# Reading a minibinder's interface with holo-ACP synthase

An arginine stands among aromatic side chains and glycines in the loops of the target, the malonate decarboxylase-specific holo-ACP synthase of Mycolicibacterium. A 93-residue helical minibinder is modelled against this site. Every structure here, and every gain, loss or tie, is a computed estimate rather than a measurement.

Target sequence: MSTTYVPLTLGELVAHLRELGDAPVRGLSGNVHSHRAFYDRSATEPTDDVRNGAWLAEAYSAEIDTPLPGYGGGQYRVSADKVVYYARYGHDGPVIIGFERAADGVHELVLLDDRYRL

Starting binder: HLRAALELTVKLIRLIIGGVEEVSEVPKEDFEKISDAITEVEEAAEDDPEIAAEVEKIADEFFDAMQEAGGLPEEQKQKLLDAADKYEAIANQ

Folding the sequences together gives this model.
Amino acid sequence: MSTTYVPLTLGELVAHLRELGDAPVRGLSGNVHSHRAFYDRSATEPTDDVRNGAWLAEAYSAEIDTPLPGYGGGQYRVSADKVVYYARYGHDGPVIIGFERAADGVHELVLLDDRYRL
Amino acid sequence: HLRAALELTVKLIRLIIGGVEEVSEVPKEDFEKISDAITEVEEAAEDDPEIAAEVEKIADEFFDAMQEAGGLPEEQKQKLLDAADKYEAIANQ
């Protein structure tokens, strides 16, 4: 039996982070950049840092509507309604589908490489 | 595996980028093919640190050039076609 996973939009990511409040989250930088210059997506820079959910929610909220460059020299704006990728600048990467709380109480990302969907 | 991924990437860049007057003319679907091919190169190279570093640098240059304003389209195209030449050089090693 297969389960269909739904990638989080940036807005959904912010909402989940707000619900987490002071809880620690590993792997999120709070920064958004273009995802290989595509106009219909953005990415957040991967990190090993641990930061609380409320701080991350504010950092990502501040990125909404900021301009990013797209291919051909155009610009677009970070959208809360678009999927956010988990990828280094200039690189591809998975999408975020959720969080899991580890035994140490730190929330970890659940990632999905959307090129390998069944 | 690595050679095949490099050869596909070279072919796609030359066909798609070489086939337009300006980079802004590239359809999203064609740009996705190039991006996916570059990702396959990076995955195929991940176990060889020297090759991995080379293909990472080429990809950085390629996507930076794709984002340049289109004031001098032939220079922008040439930077993108130069990336194909660099991938081809690796394929021929």
């Amino acid at each position: 039996m297969s389960t269909t996973y739904v990638p989080l939009t940036l807005g959904e990511l912010v909402a989940h982070l707000r619900e987490l409040g002071d809880a620690p989250v590993r792997g999120l930088s709070g920064n958004v950049h273009s995802h290989r210059a595509f106009y219909d997506r953005s990415a957040t820079e991967p990190t090993d840092d641990v930061r609380n959910g409320a701080w991350l929610a504010e950092a990502y909220s501040a990125e909404i509507d900021t301009p990013l460059p797209g291919y051909g020299g155009g610009q677009y704006r970070v959208s809360a309604d678009k999927v956010v990728y988990y990828a280094r600048y200039g690189h591809d990467g998975p999408v975020i589908i959720g969080f899991e709380r580890a035994a140490d109480g730190v929330h970890e990302l659940v990632l999905l490489d959307d090129r390998y969907r069944l | 595996h690595l050679r095949a991924a490099l050869e596909l990437t070279v072919k796609l860049i030359r066909l798609i980028i070489g086939g337009v007057e300006e980079v802004s003319e590239v359809p999203k679907e064609d740009f996705e093919k190039i991006s996916d091919a570059i990702t396959e190169v990076e995955e195929a190279a991940e176990d060889d640190p020297e090759i991995a570093a080379e293909v990472e640098k080429i990809a950085d240059e390629f996507f930076d050039a794709m984002q340049e304003a289109g004031g001098l389209p032939e220079e922008q195209k040439q930077k993108l076609l130069d990336a194909a030449d660099k991938y081809e050089a690796i394929a021929n090693q």

Substitutions are always in the binder. Each design is built on and compared with the incumbent, the best design so far.

## Design 1

What is the predicted consequence for binding of E to S at position 32 with Q to R at position 67? Greatly reduced binding, with no reliable placement on the target.

In the starting binder, E32 on helix 2 lies against target F38 and forms a salt bridge with R41, while Q67 on helix 3 hydrogen-bonds to target S34 and Y89. Serine is probably too short to replace the first, and arginine may crowd the second site.

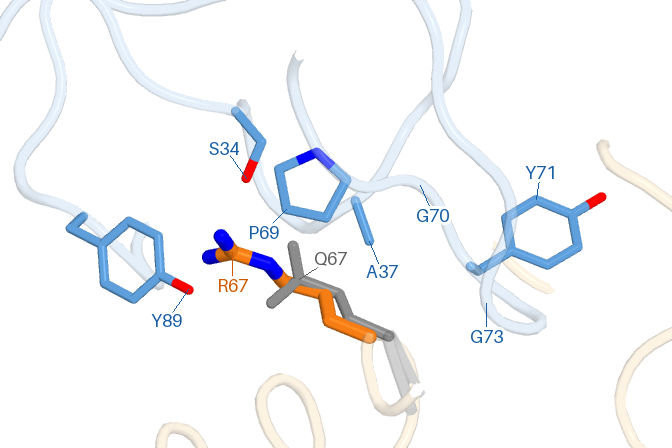
Q to R at position 67, overlaid on the earlier pose near target S34, A37 and Y89, with the old side chain gray, the new one orange and target residues blue. Each close-up shows one of several predicted models, with close polar atoms joined by dashes; the text counts only contacts that most of the models share.

## Design 2

Do E to R at position 43 and D to S at position 64 help or hurt? Neither, by prediction.

Binder E43 pairs with target R115 but sits near the like-charged D113. Arginine swaps that repulsion for one with R115. On helix 3, serine loses the hydrogen bond from D64 to target Y89, so neither original bond looks indispensable. The starting design remains the incumbent.

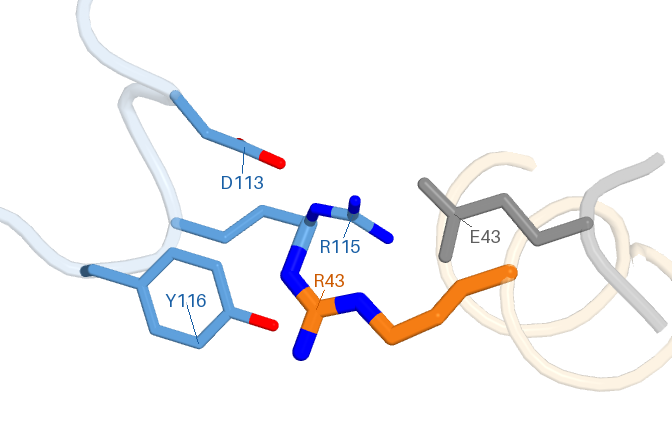
E to R at position 43, beside target D113, R115 and Y116.

## Design 3

Do E to K at position 43 and A to L at position 59 reduce predicted affinity? No, they raise it.

Lysine gives up the salt bridge to target R115, escapes D113, and lies along Y116 with a hydrogen bond. On helix 3, alanine only grazes target R36, whereas leucine reaches G90 and H91, plausibly filling spare room. Either could supply the gain, and both enter the incumbent.

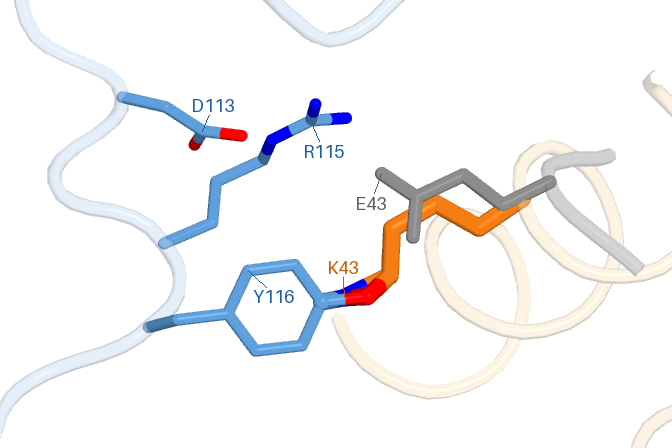
E to K at position 43, beside target D113, R115 and Y116.

## Design 4

How do E to Q at position 42 and E to P at position 56 change predicted affinity? They probably lower it sharply, as the complex no longer models convincingly.

Binder E42 and E56 form salt bridges with target R36 and R88 respectively, and both contact H91. The substitutions remove both charges, and proline may also distort helix 3.

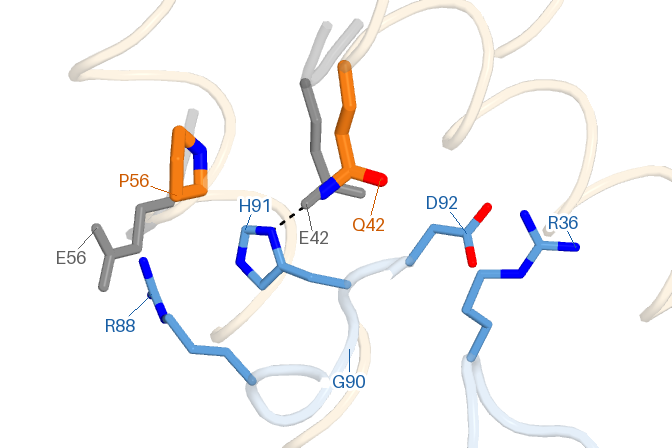
E to Q at position 42 and E to P at position 56, near target R36, R88 and H91.

## Design 5

Would you expect V to I at position 26 and F to M at position 31 to help the binder engage? Yes, they should help greatly.

Loop position 26 keeps its backbone hydrogen bond to target Y71. On helix 2, methionine retains phenylalanine's contacts with target F38 and Y71 but relinquishes R36 and A37. Its flexibility may let the binder settle better: binder V23 now meets Y71, and binder E42 gains a hydrogen bond to the backbone of target D92. Both substitutions are carried forward.

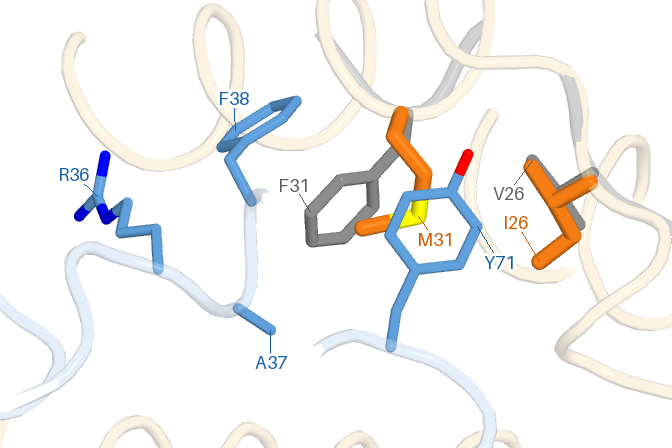
F to M at position 31 and V to I at position 26, near target F38 and Y71.

## Design 6

How does a design with I to V at position 26 and Q to E at position 67 stack up against the incumbent? Behind it in predicted binding.

Valine keeps the backbone bond to target Y71, and glutamate preserves the hydrogen bonds to target S34 and Y89 while leaving P69. Farther off, binder I38 loses target R36 and binder E42 loses its bond to D92, suggesting a subtle shift in seating.

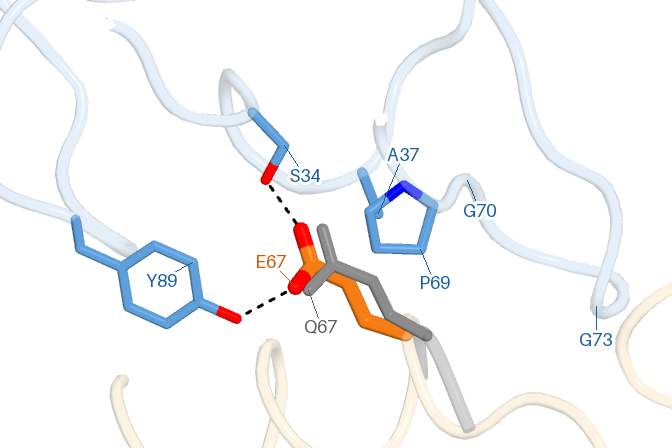
Q to E at position 67, near target S34, P69 and Y89.

## Design 7

What happens to predicted binding with L to E at position 15 and I to V at position 26? It is reduced.

Position 15, on helix 1, makes no lasting target contact either way, though a charge there could unsettle the fold. Valine again keeps the backbone bond, but binder V23 loses target Y71 and binder I38 loses R36. Two setbacks sharing valine suggest that isoleucine supports the interface indirectly, although neither isolates it.

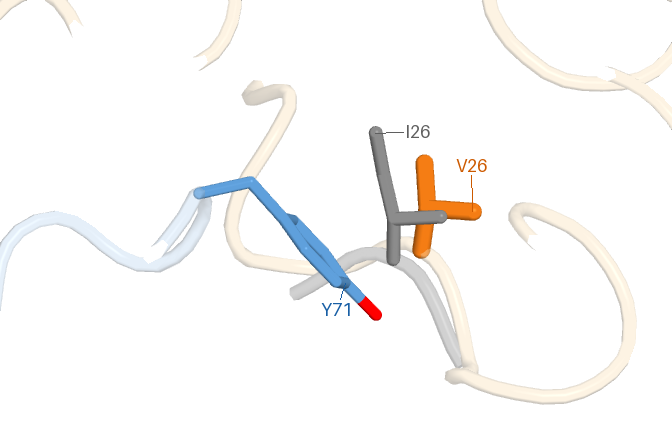
I to V at position 26, beside target Y71.

## Design 8

Do S to N at position 24 and M to A at position 31 help or hurt? They are predicted to hurt badly, leaving the binding mode uncertain.

Binder S24, in a loop, only brushes target Y71 and G72. The likelier cause is alanine, which cannot reach across target F38 and Y71 as methionine or phenylalanine does.

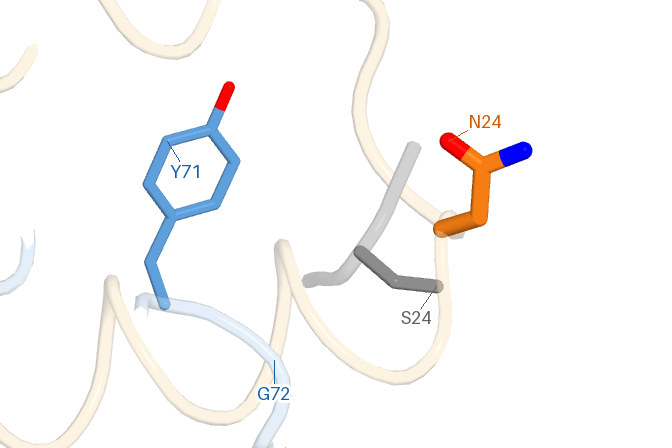
S to N at position 24, overlaid on the earlier pose near target Y71 and G72.

## Design 9

Do E to L at position 32 and E to Y at position 42 reduce predicted affinity? Yes, severely, and no dependable pose emerges.

Leucine might still cover target F38, but it cannot form a salt bridge with R41. Tyrosine puts a bulky, neutral ring where glutamate links target R36, H91 and D92. Helix 2 thus loses two charge pairs at once.

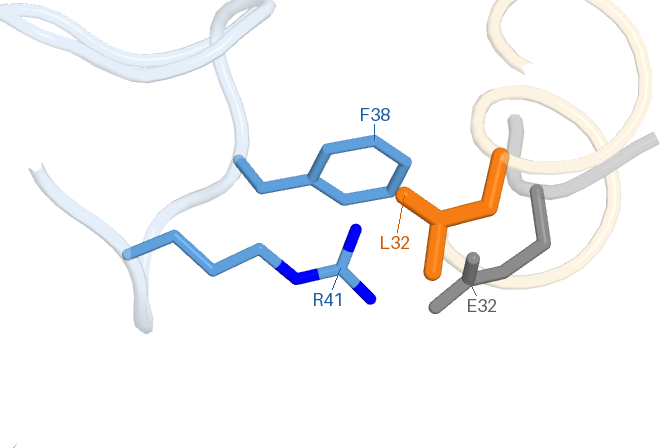
E to L at position 32, overlaid on the earlier pose near target F38 and R41.

## Design 10

How do F to Y at position 63 and Q to E at position 67 change predicted affinity? They probably raise it.

Tyrosine keeps phenylalanine's contacts with target R36 and G90, and adds contact with Y89 and a hydrogen bond involving backbone. Glutamate retains glutamine's partners and also rests against target Y89. Since glutamate appeared in the weaker design 6, tyrosine may be the driver, but the companion substitutions differ. Both join the incumbent.

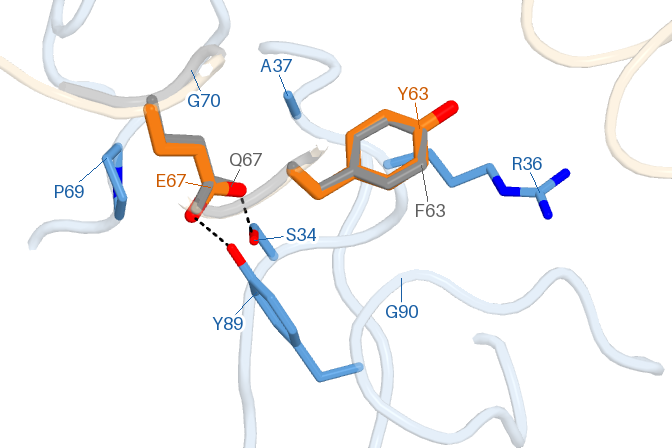
F to Y at position 63 and Q to E at position 67, near target S34, R36 and Y89.

## Design 11

Would you expect E to Y at position 42 and E to Q at position 68 to help engagement? No, they should hinder it severely, and the binder's placement is doubtful.

Binder E68 merely skims target G72 and G73 from a loop, and glutamine is a mild change. Suspicion falls on position 42 and its lost salt bridge with target R36.

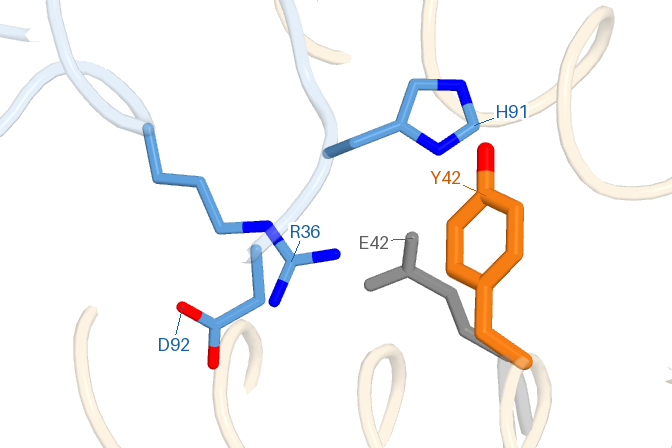
E to Y at position 42, overlaid on the earlier pose near target R36, H91 and D92.

## Design 12

How does a design with E to Y at position 42 and A to Y at position 69 compare with the incumbent? Far behind in predicted binding, without a trustworthy pose.

Binder A69 nestles against target G73, where a ring may not fit. Still, tyrosine at position 42 has now fared badly with three different companions, which points to the loss of that glutamate's network.

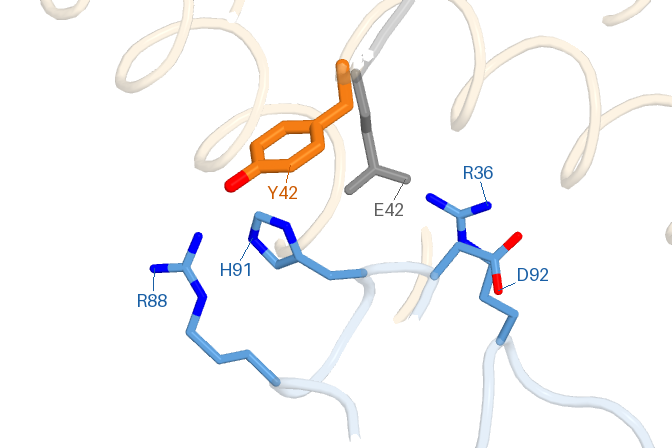
E to Y at position 42, overlaid on the earlier pose near target R36, R88, H91 and D92.

## Design 13

What is the predicted effect of E to Y at position 32 and E to K at position 46? Reduced binding.

Tyrosine lies against target F38 and R41 and hydrogen-bonds to the latter, perhaps an incomplete replacement for the salt bridge. Further along helix 2, lysine loses glutamate's faint contact with target Y116. Binder K43 also ends up near target R115, so added positive charge may be unwelcome here.

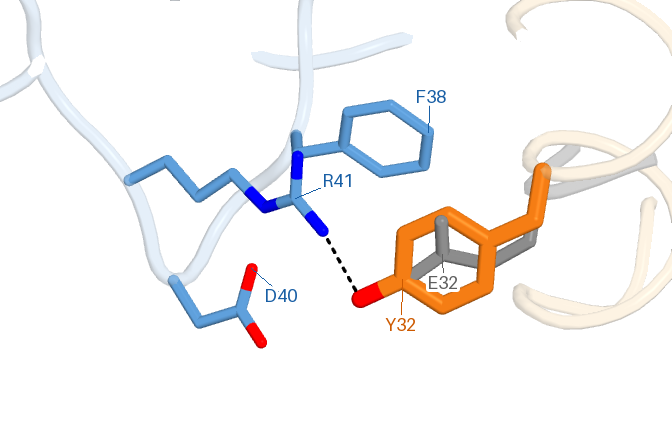
E to Y at position 32, near target F38, D40 and R41.

## Design 14

Do E to V at position 68 and A to D at position 69 help or hurt? They hurt predicted binding greatly.

Valine makes no persistent target contact, and aspartate loosens alanine's fit against target G73. A carboxylate plausibly suits this close backbone approach poorly. Binder V23 also loses target Y71 and G72, suggesting that the disturbance spreads.

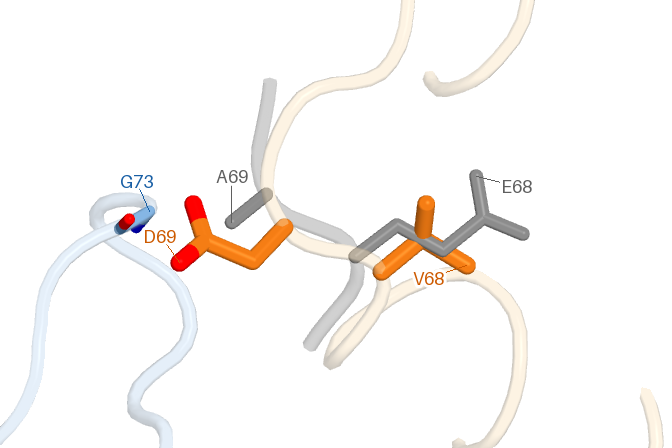
E to V at position 68 and A to D at position 69, beside target G73.

## Design 15

Do I to M at position 38 and E to N at position 67 reduce predicted affinity? Yes, they reduce it.

On helix 2, methionine scarcely meets target R36, which isoleucine rests against. Asparagine keeps target P69 and the hydrogen bond to Y89 but loses S34 and A37, probably because it is shorter.

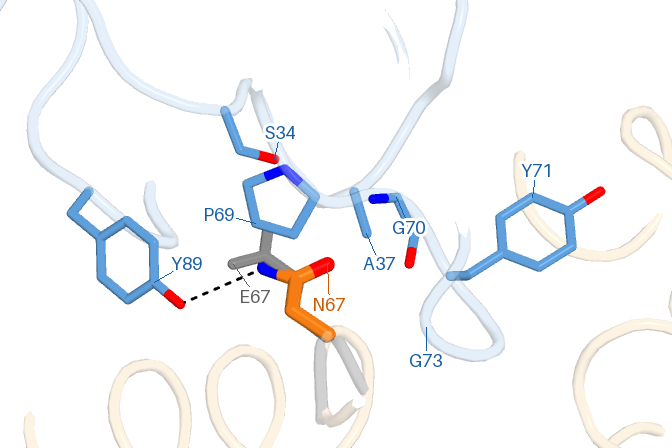
E to N at position 67, near target S34, A37, P69 and Y89.

## Design 16

How do E to S at position 42 and E to Y at position 56 change predicted affinity? They probably lower it steeply, and the docking becomes unreliable.

As in design 4, the charges facing target R36 and R88 both disappear. No proline is involved here, which strengthens the inference that the acids themselves matter.

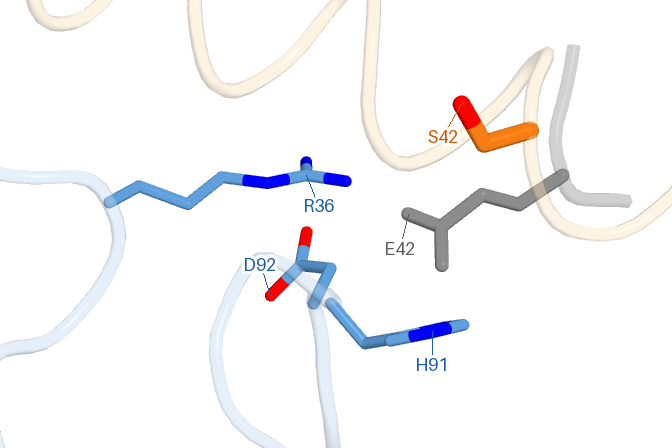
E to S at position 42, overlaid on the earlier pose near target R36, H91 and D92.

## What the target wants

Design 10 is the best overall, with a confidently modelled interface and predicted binding far better than the start. It carries I26, M31, K43, L59, Y63 and E67.

Final binder: HLRAALELTVKLIRLIIGGVEEVSEIPKEDMEKISDAITEVEKAAEDDPEIAAEVEKILDEFYDAMEEAGGLPEEQKQKLLDAADKYEAIANQ

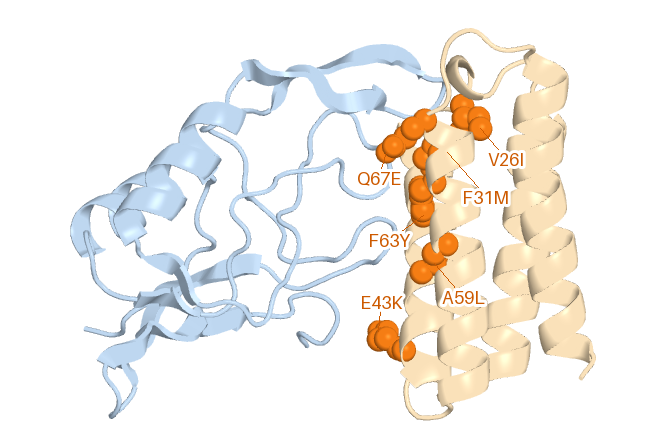
The final complex, with the target pale blue, the binder pale orange and side chains that differ from the start as orange spheres.

The predictions favor binder glutamates at positions 32, 42 and 56, facing target R41, R36 and R88. The case is strongest at position 42, where every replacement accompanies a large loss, although none is tested alone.

They also favor fitted nonpolar side chains: binder M31 against target F38 and Y71, I26 in the loop beside Y71, I38 against R36, and L59 over G90 and H91. Near target Y89, they favor binder Y63 and a polar residue at position 67 long enough to reach target S34, as glutamate and glutamine do. Binder K43 lies along target Y116.

The changes to avoid, on these predictions, are neutralizing the three glutamates, truncating position 31, placing arginine at position 67, and adding bulk or charge at position 69, where alanine sits close to target G73.